Scientist: The target is a bacterial phage-related protein: MPRARRPLVWISRSKKVFDRFPDEVQVAMGRALVLVQEGAREIPSAKPLAQGILKGLGVVELIEDFDGDTYRTVYTAKIGSVVAILHAFKKKSTSGIATPQHEIRLIRDRYRAAVRLYSDKANRHRR

The starting minibinder is: NSKNLTPEERKDAIKQLEERIAEVIKDLKEPASGNASPEELEESAREAAAEIIHLKKGIEELKQ

Predicted starting complex, target first:
């Protein structure tokens, strides 16, 4: 039987930035994203991102270290029937510093955009 | 977290945000294929502006 797989949707510039990650990072994160699309309970390199205004939104950060840099891809699977990729960025520091507030605010705004685009279809029919 | 940055870390953080703004602007000026429709160009401009607004706010907060 074919497995159900939620569509992967890229919000704003997230795909453009992700496509610039090293190929090895793209492969590792892509494998994790396929597991998310299939509803897997355990996702490699994933950590909840529940700082402040993101609390309770089901936002998750994939983290991949490669060649001295840290790459991050931020998604949520809690909007409608999609996996929404909200943000992608490279962090030049290896210190493990928390996600900066300007990133958190950008992610929140893109979360809201994803809700407008991909939430319950019944709501889109009621204008 | 910006409150815990050393002066050197703060300066580097500002530089990284300035570089990212420049990258966003470069992407807006040089579309990938040059075949983008007017609607795609307008959407790209809105996306770039929204990202730049947040980056500039981040820079302002780091300078306080």
């Amino acid at each position: 039987m074919p497995r159900a797989r939620r569509p992967l949707v890229w919000i704003s510039r997230s795909k453009k930035v992700f496509d610039r990650f090293p190929d090895e990072v793209q492969v590792a994160m892509g494998r994790a994203l396929v597991l998310v699309q299939e509803g897997a309970r355990e996702i490699p390199s994933a950590k909840p991102l529940a700082q402040g205004i993101l609390k309770g939104l089901g936002v998750v950060e994939l983290i991949e270290d490669f060649d001295g840099d840290t790459y991050r891809t931020v998604y949520t699977a809690k909007i409608g029937s999609v996996v929404a990729i909200l943000h992608a960025f490279k962090k030049k520091s290896t210190s493990g510093i928390a996600t900066p507030q300007h990133e958190i605010r950008l992610i929140r705004d893109r979360y809201r955009a994803a809700v407008r685009l991909y939430s319950d279809k019944a709501n889109r029919h009621r204008r | 977290n910006s409150k815990n940055l050393t002066p050197e870390e703060r300066k580097d953080a500002i530089k990284q945000l300035e570089e990212r703004i420049a990258e966003v602007i470069k992407d807006l000026k040089e579309p990938a294929s040059g075949n983008a429709s007017p609607e795609e160009l307008e959407e790209s401009a809105r996306e770039a502006a929204a990202e730049i607004i947040h980056l500039k706010k981040g820079i302002e907060e780091l300078k306080q």

Every structure and binding outcome here comes from prediction, not measurement.

What would you expect from E51W/K57D? In the binder's second helix, Glu51 forms salt bridges with target Arg13 and Arg110 and rests against Leu106, while Lys57 grazes target Arg105.

Colleague: Expect much weaker binding, with no reliable pose, so the start remains the running best. Tryptophan probably hurts by putting a bulky, neutral ring where an acid paired with two arginines, though the replacements aren't separated.

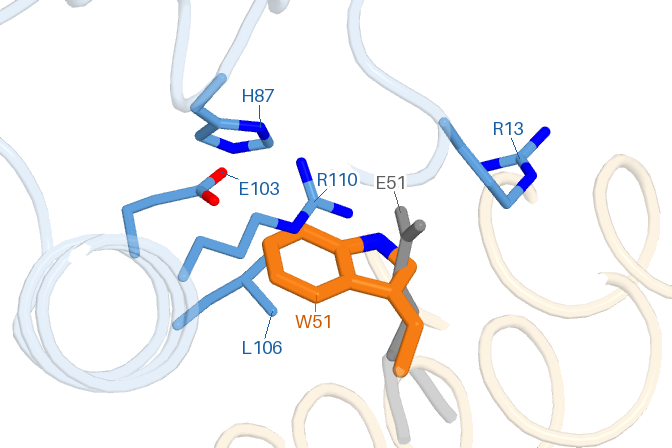
E51W overlaid on the earlier pose near target Arg13 and Arg110, with the old side chain gray, the new one orange and target residues blue. Only one of the repeated predictions is pictured each time, with dashes for its possible hydrogen bonds; the text follows the consensus of the predictions, so the two can differ.

Scientist: Does Q16L/D27G/E51D/H54Y compromise recognition? In the first helix, Gln16 brushes target Lys92 and Asp27 pairs with target Arg13 and Arg20. Glu51 has its arginines, and His54 lies against target Arg105 and Leu106, hydrogen-bonding to Asp109.

Colleague: Yes, severely, in the prediction, and no dependable pose emerges. Glycine removes an acid and can loosen a helix, while aspartate may fall short of Glu51's partners.

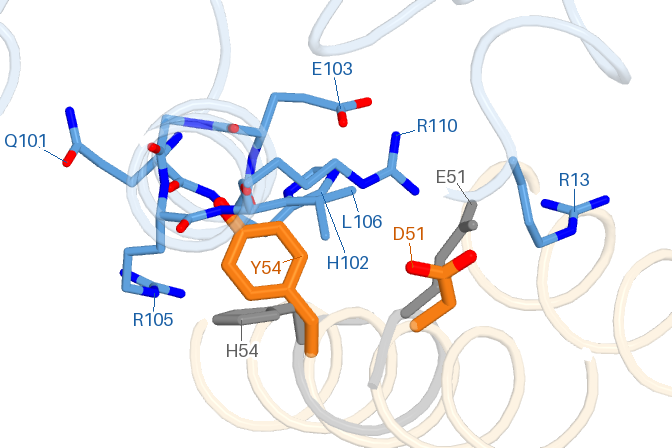
H54Y and E51D overlaid on the earlier pose near target Arg13, Arg105, Leu106 and Arg110.

Scientist: Is E43Q/K57E predicted to bind better or worse than the running best? Binder Glu43 has no lasting contact, and Lys57 only skims target Arg105.

Colleague: Better, by prediction, and it becomes the running best. Glu57 forms a salt bridge with Arg105, while Gln43 stays off the target. Turning a like charge into an opposite one is the likely reason, though it isn't isolated.

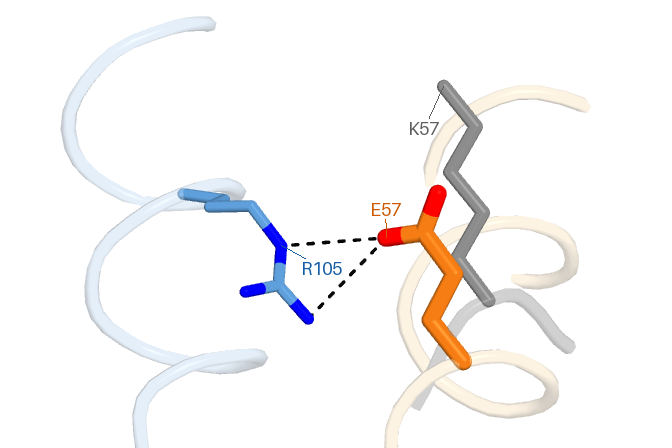
K57E beside target Arg105.

Scientist: Does R20Y/D27V/H54L/L55I sacrifice predicted binding strength? Binder Arg20 pairs with target Glu103 and hydrogen-bonds to His87. Asp27 holds target Arg13 and Arg20, His54 bonds to Asp109, and Leu55 grazes target His102.

Colleague: Yes, a great deal of predicted strength goes, and the pose is uncertain. Three polar contact residues become largely hydrophobic, probably leaving target charges without partners.

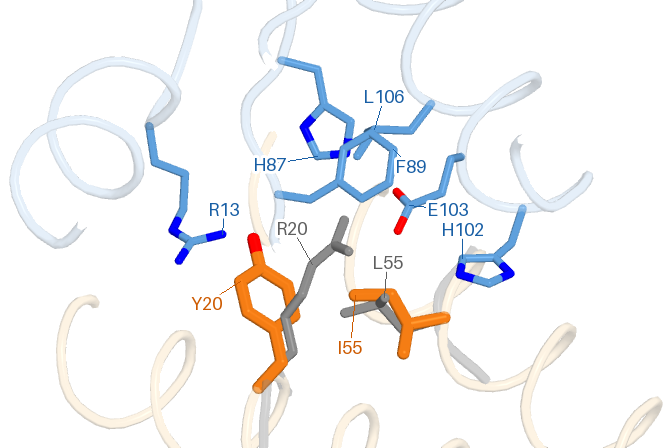
R20Y and L55I overlaid on the earlier pose near target His87, His102 and Glu103.

Scientist: What should I expect from D12L/R20E/H54Q/E57D? Binder Asp12 brushes target Lys92, while binder Arg20, His54 and Glu57 engage target Glu103, Asp109 and Arg105, respectively.

Colleague: Expect weaker binding. Glu20 now sits near the like charge of Glu103, and the shorter Asp57 hardly reaches Arg105, both plausible costs. Gln54 hydrogen-bonds to Arg105 and Asp109 but leaves Leu106, and Leu12 merely grazes target Thr94.

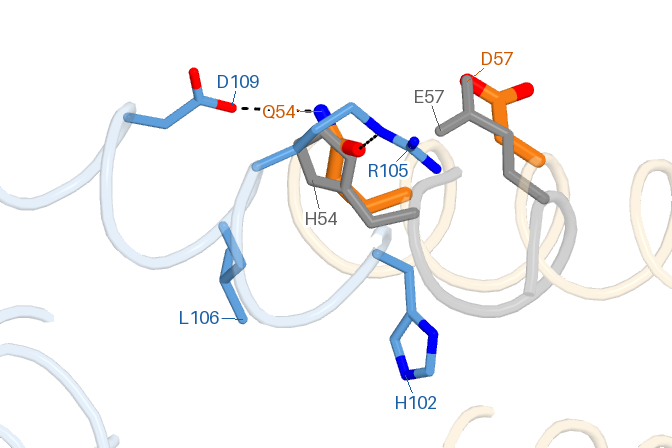
H54Q and E57D near target Arg105, Leu106 and Asp109.

Scientist: Is recognition compromised by N4K/R20Q/L55I/E57K? Binder Asn4 sits in a loop off the target, and Leu55 skims target His102. Binder Arg20 and Glu57 pair with target Glu103 and Arg105.

Colleague: Yes, predicted recognition suffers heavily. Gln20 and Lys57 make only glancing contacts, so both salt bridges are gone, which probably explains the drop. Lys4 stays clear, and Ile55 touches as lightly as leucine did.

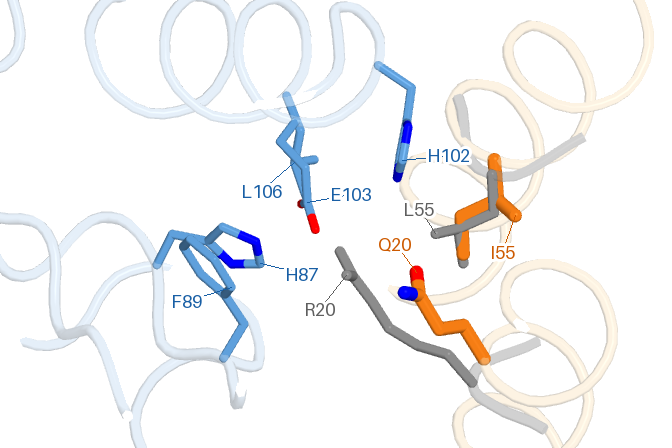
R20Q and L55I near target His87, His102 and Glu103.

Scientist: Would L17F/V24F/D27F/E61L be predicted to bind better or worse? Binder Leu17 rests on target His102 and Val24 on target Arg13. Asp27 pairs with target Arg13 and Arg20, and Glu61 with Arg105.

Colleague: Far worse than the running best, as modelled, with no trustworthy pose. Two acids leave a basic surface, and the three added rings may crowd the interface.

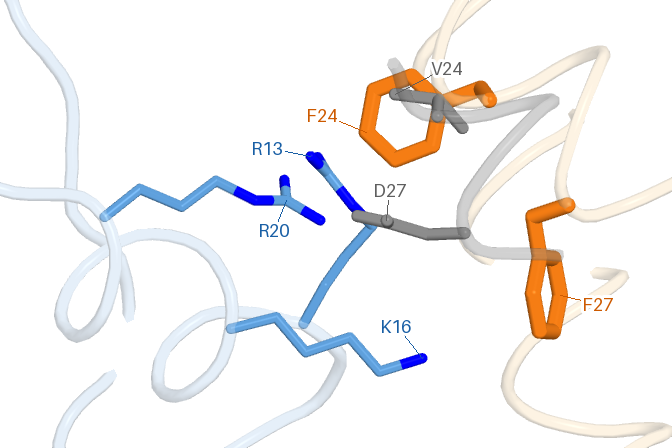
D27F and V24F overlaid on the earlier pose near target Arg13, Lys16 and Arg20.

Scientist: Does Q16H/E23Q/S33A/A50E sacrifice modelled strength? Binder Gln16 lies against target Lys92, Glu23 now only brushes target Arg13 and Arg20, and Ser33 and Ala50 have no steady contact.

Colleague: No, predicted strength improves, making this the running best. Glu50 pairs with target Arg110 and rests on Leu106, despite the like charge of nearby Asp109. His16 adds a hydrogen bond to the backbone of target Lys90, Gln23 settles against target Arg20, and Ala33 stays clear. Together these seem to outweigh binder Arg20 losing its bond to His87.

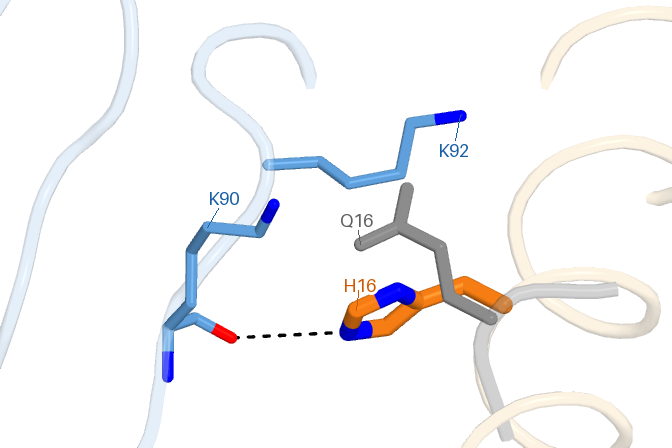
Q16H beside target Lys90 and Lys92.

Scientist: What would you expect with E9K/Q23N/A48L/H54P? Binder Glu9 and Ala48 graze target Thr94 and Arg13. Gln23 leans on target Arg20, and His54 meets Arg105, Leu106 and Asp109.

Colleague: Expect far weaker binding and an unreliable pose. Proline is my main suspect: it removes the histidine's contacts and lacks the backbone hydrogen needed in mid-helix.

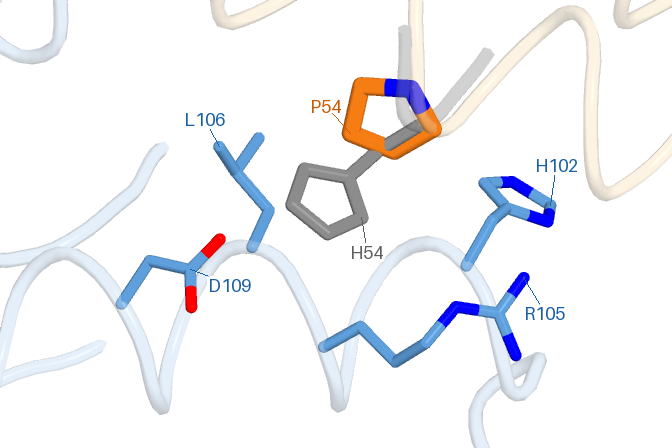
H54P near target Arg105, Leu106 and Asp109.

Scientist: Does E50P/E61N compromise recognition? These binder glutamates pair with target Arg110 and Arg105, respectively, and Glu50 also covers Leu106.

Colleague: Yes, recognition is predicted to decline. Pro50 just brushes Leu106, and Asn61 has no lasting contact. The lost salt bridges probably matter, and proline may also strain the helix.

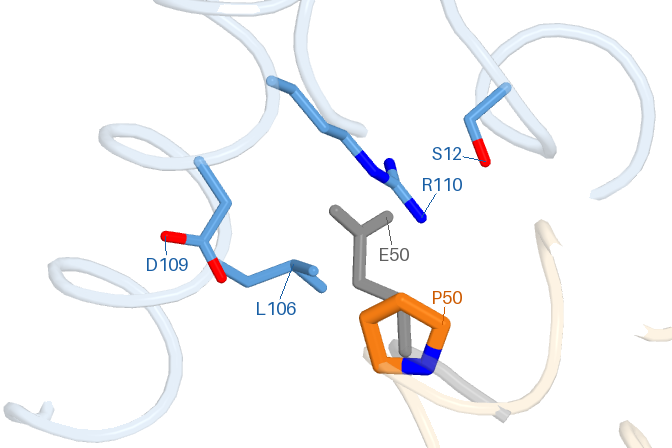
E50P near target Leu106, Asp109 and Arg110.

Scientist: Is D12Y/E50K/E51W/E61V expected to do better or worse than the running best? Binder Asp12 is now off the target. Glu50 pairs with target Arg110, Glu51 with Arg13 and Arg110, and Glu61 with Arg105.

Colleague: Far worse, in the prediction, without a credible pose. The second helix loses three acids and gains a lysine that would probably repel Arg110.

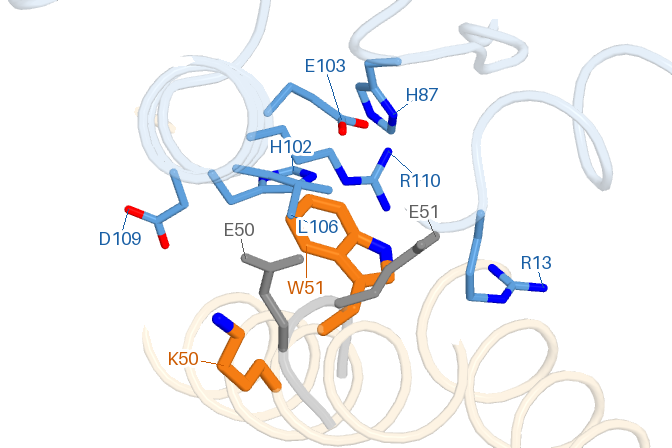
E51W and E50K overlaid on the earlier pose near target Arg13, Leu106 and Arg110.

Scientist: Is computed strength sacrificed with Q23E/V24F/A36L/E50V? Binder Gln23 and Val24 lie against target Arg20 and Arg13, Ala36 is in a loop with no contact, and Glu50 pairs with target Arg110.

Colleague: Yes, predicted binding falls sharply and the pose is doubtful. Valine cannot keep Glu50's salt bridge, and phenylalanine may be too large beside Arg13. The start already had Glu23, so it seems a lesser suspect.

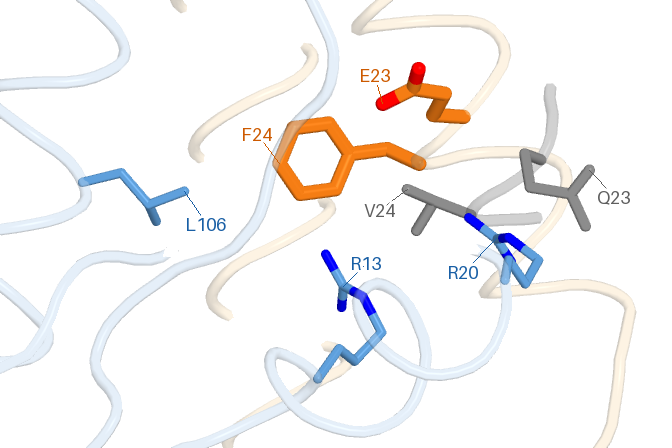
V24F and Q23E near target Arg13 and Arg20.

Scientist: What do you expect from E51D/H54D/E57D/E61N? Binder Glu51 holds target Arg13 and Arg110, His54 bonds to Asp109, and Glu57 and Glu61 share Arg105.

Colleague: Expect much weaker binding, with no convincing pose. Negative charge alone seems insufficient: the shorter side chains may miss their arginines and favor a helix less, while Asp54 could repel target Asp109.

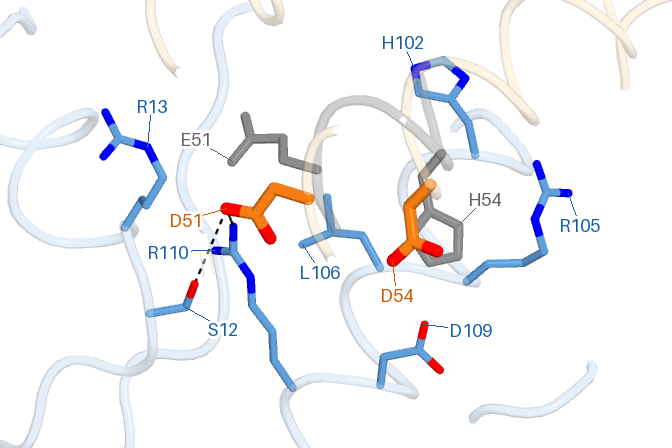
E51D and H54D near target Arg13, Arg105, Asp109 and Arg110.

Scientist: Does T6S/H16D/P31A/S44E compromise recognition? Binder His16 touches target Lys92 and bonds to the Lys90 backbone. Thr6, Pro31 and Ser44 have no regular contact.

Colleague: No, predicted recognition improves, and this becomes the running best. Asp16 gives up the backbone bond but forms a salt bridge with Lys92, and Glu44 forms one with target Lys16. Glu51 shifts its packing from Leu106 to Arg13, while Ser6 and Ala31 stay clear. Pairing both lysines probably helps, though no replacement can be credited alone.

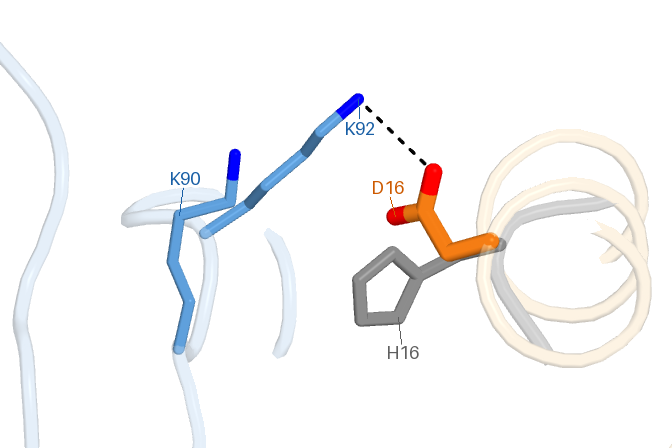
H16D beside target Lys90 and Lys92.

Scientist: Is L5Y/D16N/A48V/E50D predicted to bind better or worse? Binder Leu5 is off the target, Asp16 pairs with target Lys92, and Ala48 skims target Arg13. Glu50 meets Leu106 and Arg110 and now hydrogen-bonds to target Ser12.

Colleague: Worse than the running best, as computed. Neither Asn16 nor Asp50 keeps a steady contact, suggesting that charge helps at the first site and reach at the second. Val48 packs against Arg13 and Glu44 gains a salt bridge to it, apparently too little to compensate. Tyr5 stays away.

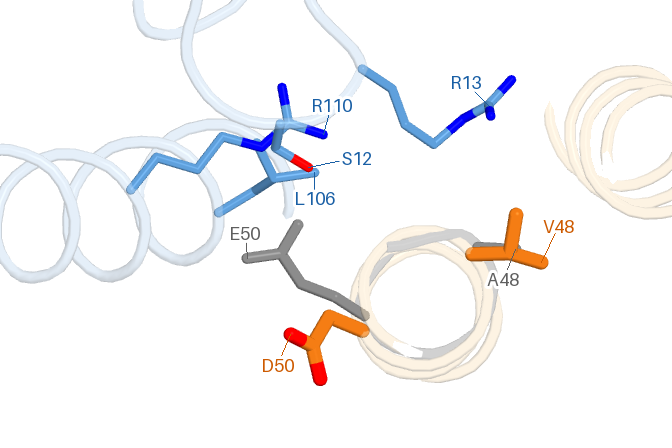
E50D and A48V near target Ser12, Arg13, Leu106 and Arg110.

Scientist: Does E9Y/R20Q/E47D/E51K sacrifice predicted strength? Binder Glu9 has no steady contact, and binder Arg20 pairs with target Glu103. Glu47 rests on target Ser12 and Arg13, and Glu51 bridges Arg13 and Arg110.

Colleague: Yes, the predicted loss is large. Gln20 loses contact, and Lys51 lies against Arg13 with a like charge and no salt bridges. That probably outweighs Asp47's hydrogen bond to Ser12 and Tyr9's new contact with target Ser95.

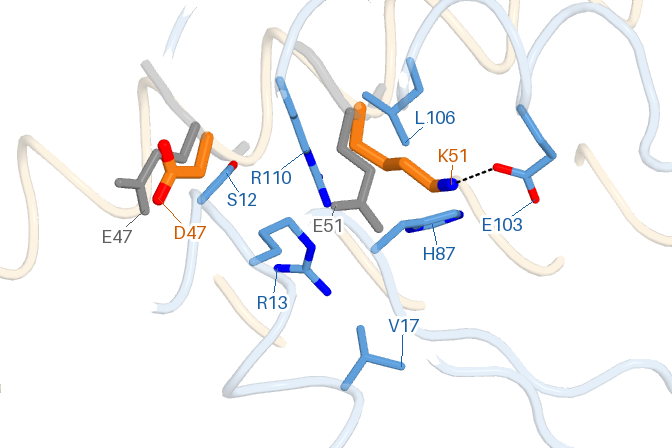
E51K and E47D near target Ser12, Arg13 and Arg110.

Scientist: What would you expect from S2V/A13G/V24T/I53K? Of these binder residues, only Val24 steadily touches the target, at Arg13.

Colleague: Expect roughly unchanged binding, so the running best stays. Thr24, similar in size to valine, keeps the packing and adds a hydrogen bond to Arg13, with no evident net gain. The others remain off the interface, which probably explains why they are tolerated.

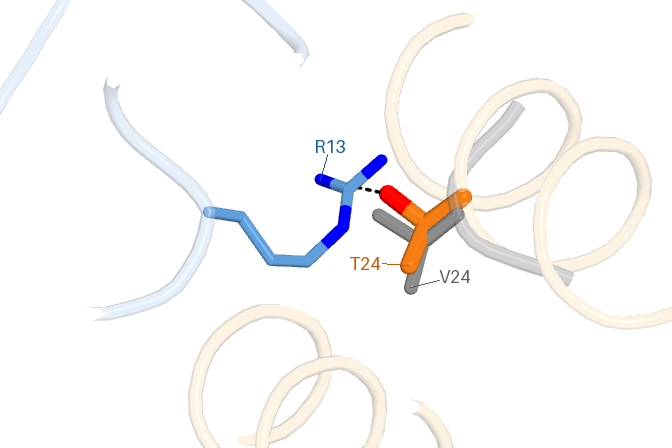
V24T beside target Arg13.

Scientist: Does Q23H/D27E/E57Y/E61D compromise recognition? Binder Gln23 leans on target Arg20, Asp27 pairs with target Arg13 and Arg20, and Glu57 and Glu61 pair with Arg105.

Colleague: Yes, predicted recognition weakens. Glu27 and Asp61 keep their salt bridges, and His23 adds a hydrogen bond to target Arg20. But Tyr57 only grazes Arg105, and binder Asp16 loses target Lys92. Those are the likely costs, though the contacts don't explain why distant Asp16 lets go.

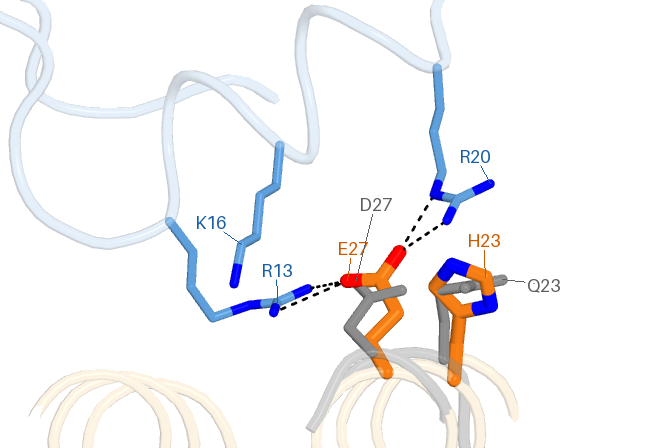
D27E and Q23H near target Arg13, Lys16 and Arg20.

Scientist: Which design comes out best overall?

Colleague: The one carrying T6S/Q16D/E23Q/P31A/S33A/E43Q/S44E/A50E/K57E relative to the start. It is predicted to bind far better, with a confidently modelled interface.

Its sequence is: NSKNLSPEERKDAIKDLEERIAQVIKDLKEAAAGNASPEELEQEAREAAEEIIHLKEGIEELKQ

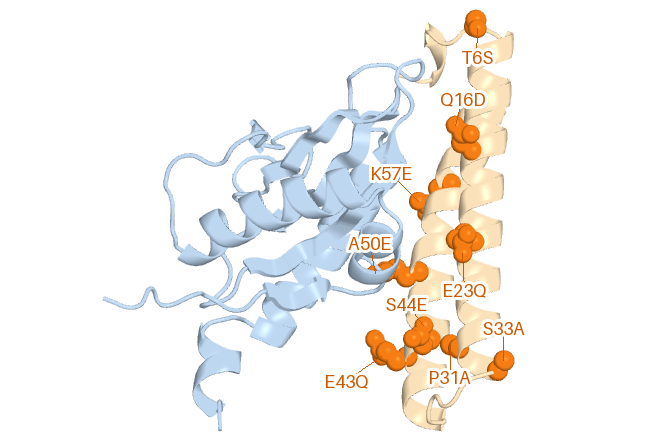
The whole final complex, with the target pale blue, the binder pale orange and side chains that differ from the start as orange spheres.

Scientist: So what does this target want from a binder?

Colleague: The predictions favor two helices that place acids against its basic residues. On the binder's first helix, Asp16 meets target Lys92, and Asp27 meets target Arg13 and Arg20. On the second, Glu44 meets target Lys16, Glu50 meets Arg110, Glu51 bridges Arg13 and Arg110, and Glu57 and Glu61 share Arg105. Glutamate's length appears useful at 50, 51 and 57, whereas either acid keeps the salt bridges at 27 and 61.

The target's own acids call for different partners: arginine at binder position 20 for Glu103, and histidine at 54 for Asp109 and packing on Arg105 and Leu106. Binder Leu17, Gln23 and Glu47 add packing, as does a compact valine or threonine at 24.

The predictions disfavor neutralizing or reversing the paired charges, putting bulky rings at 24 or 51, and placing proline within the second helix. Because the replacements came in groups, these preferences for individual positions remain inferences.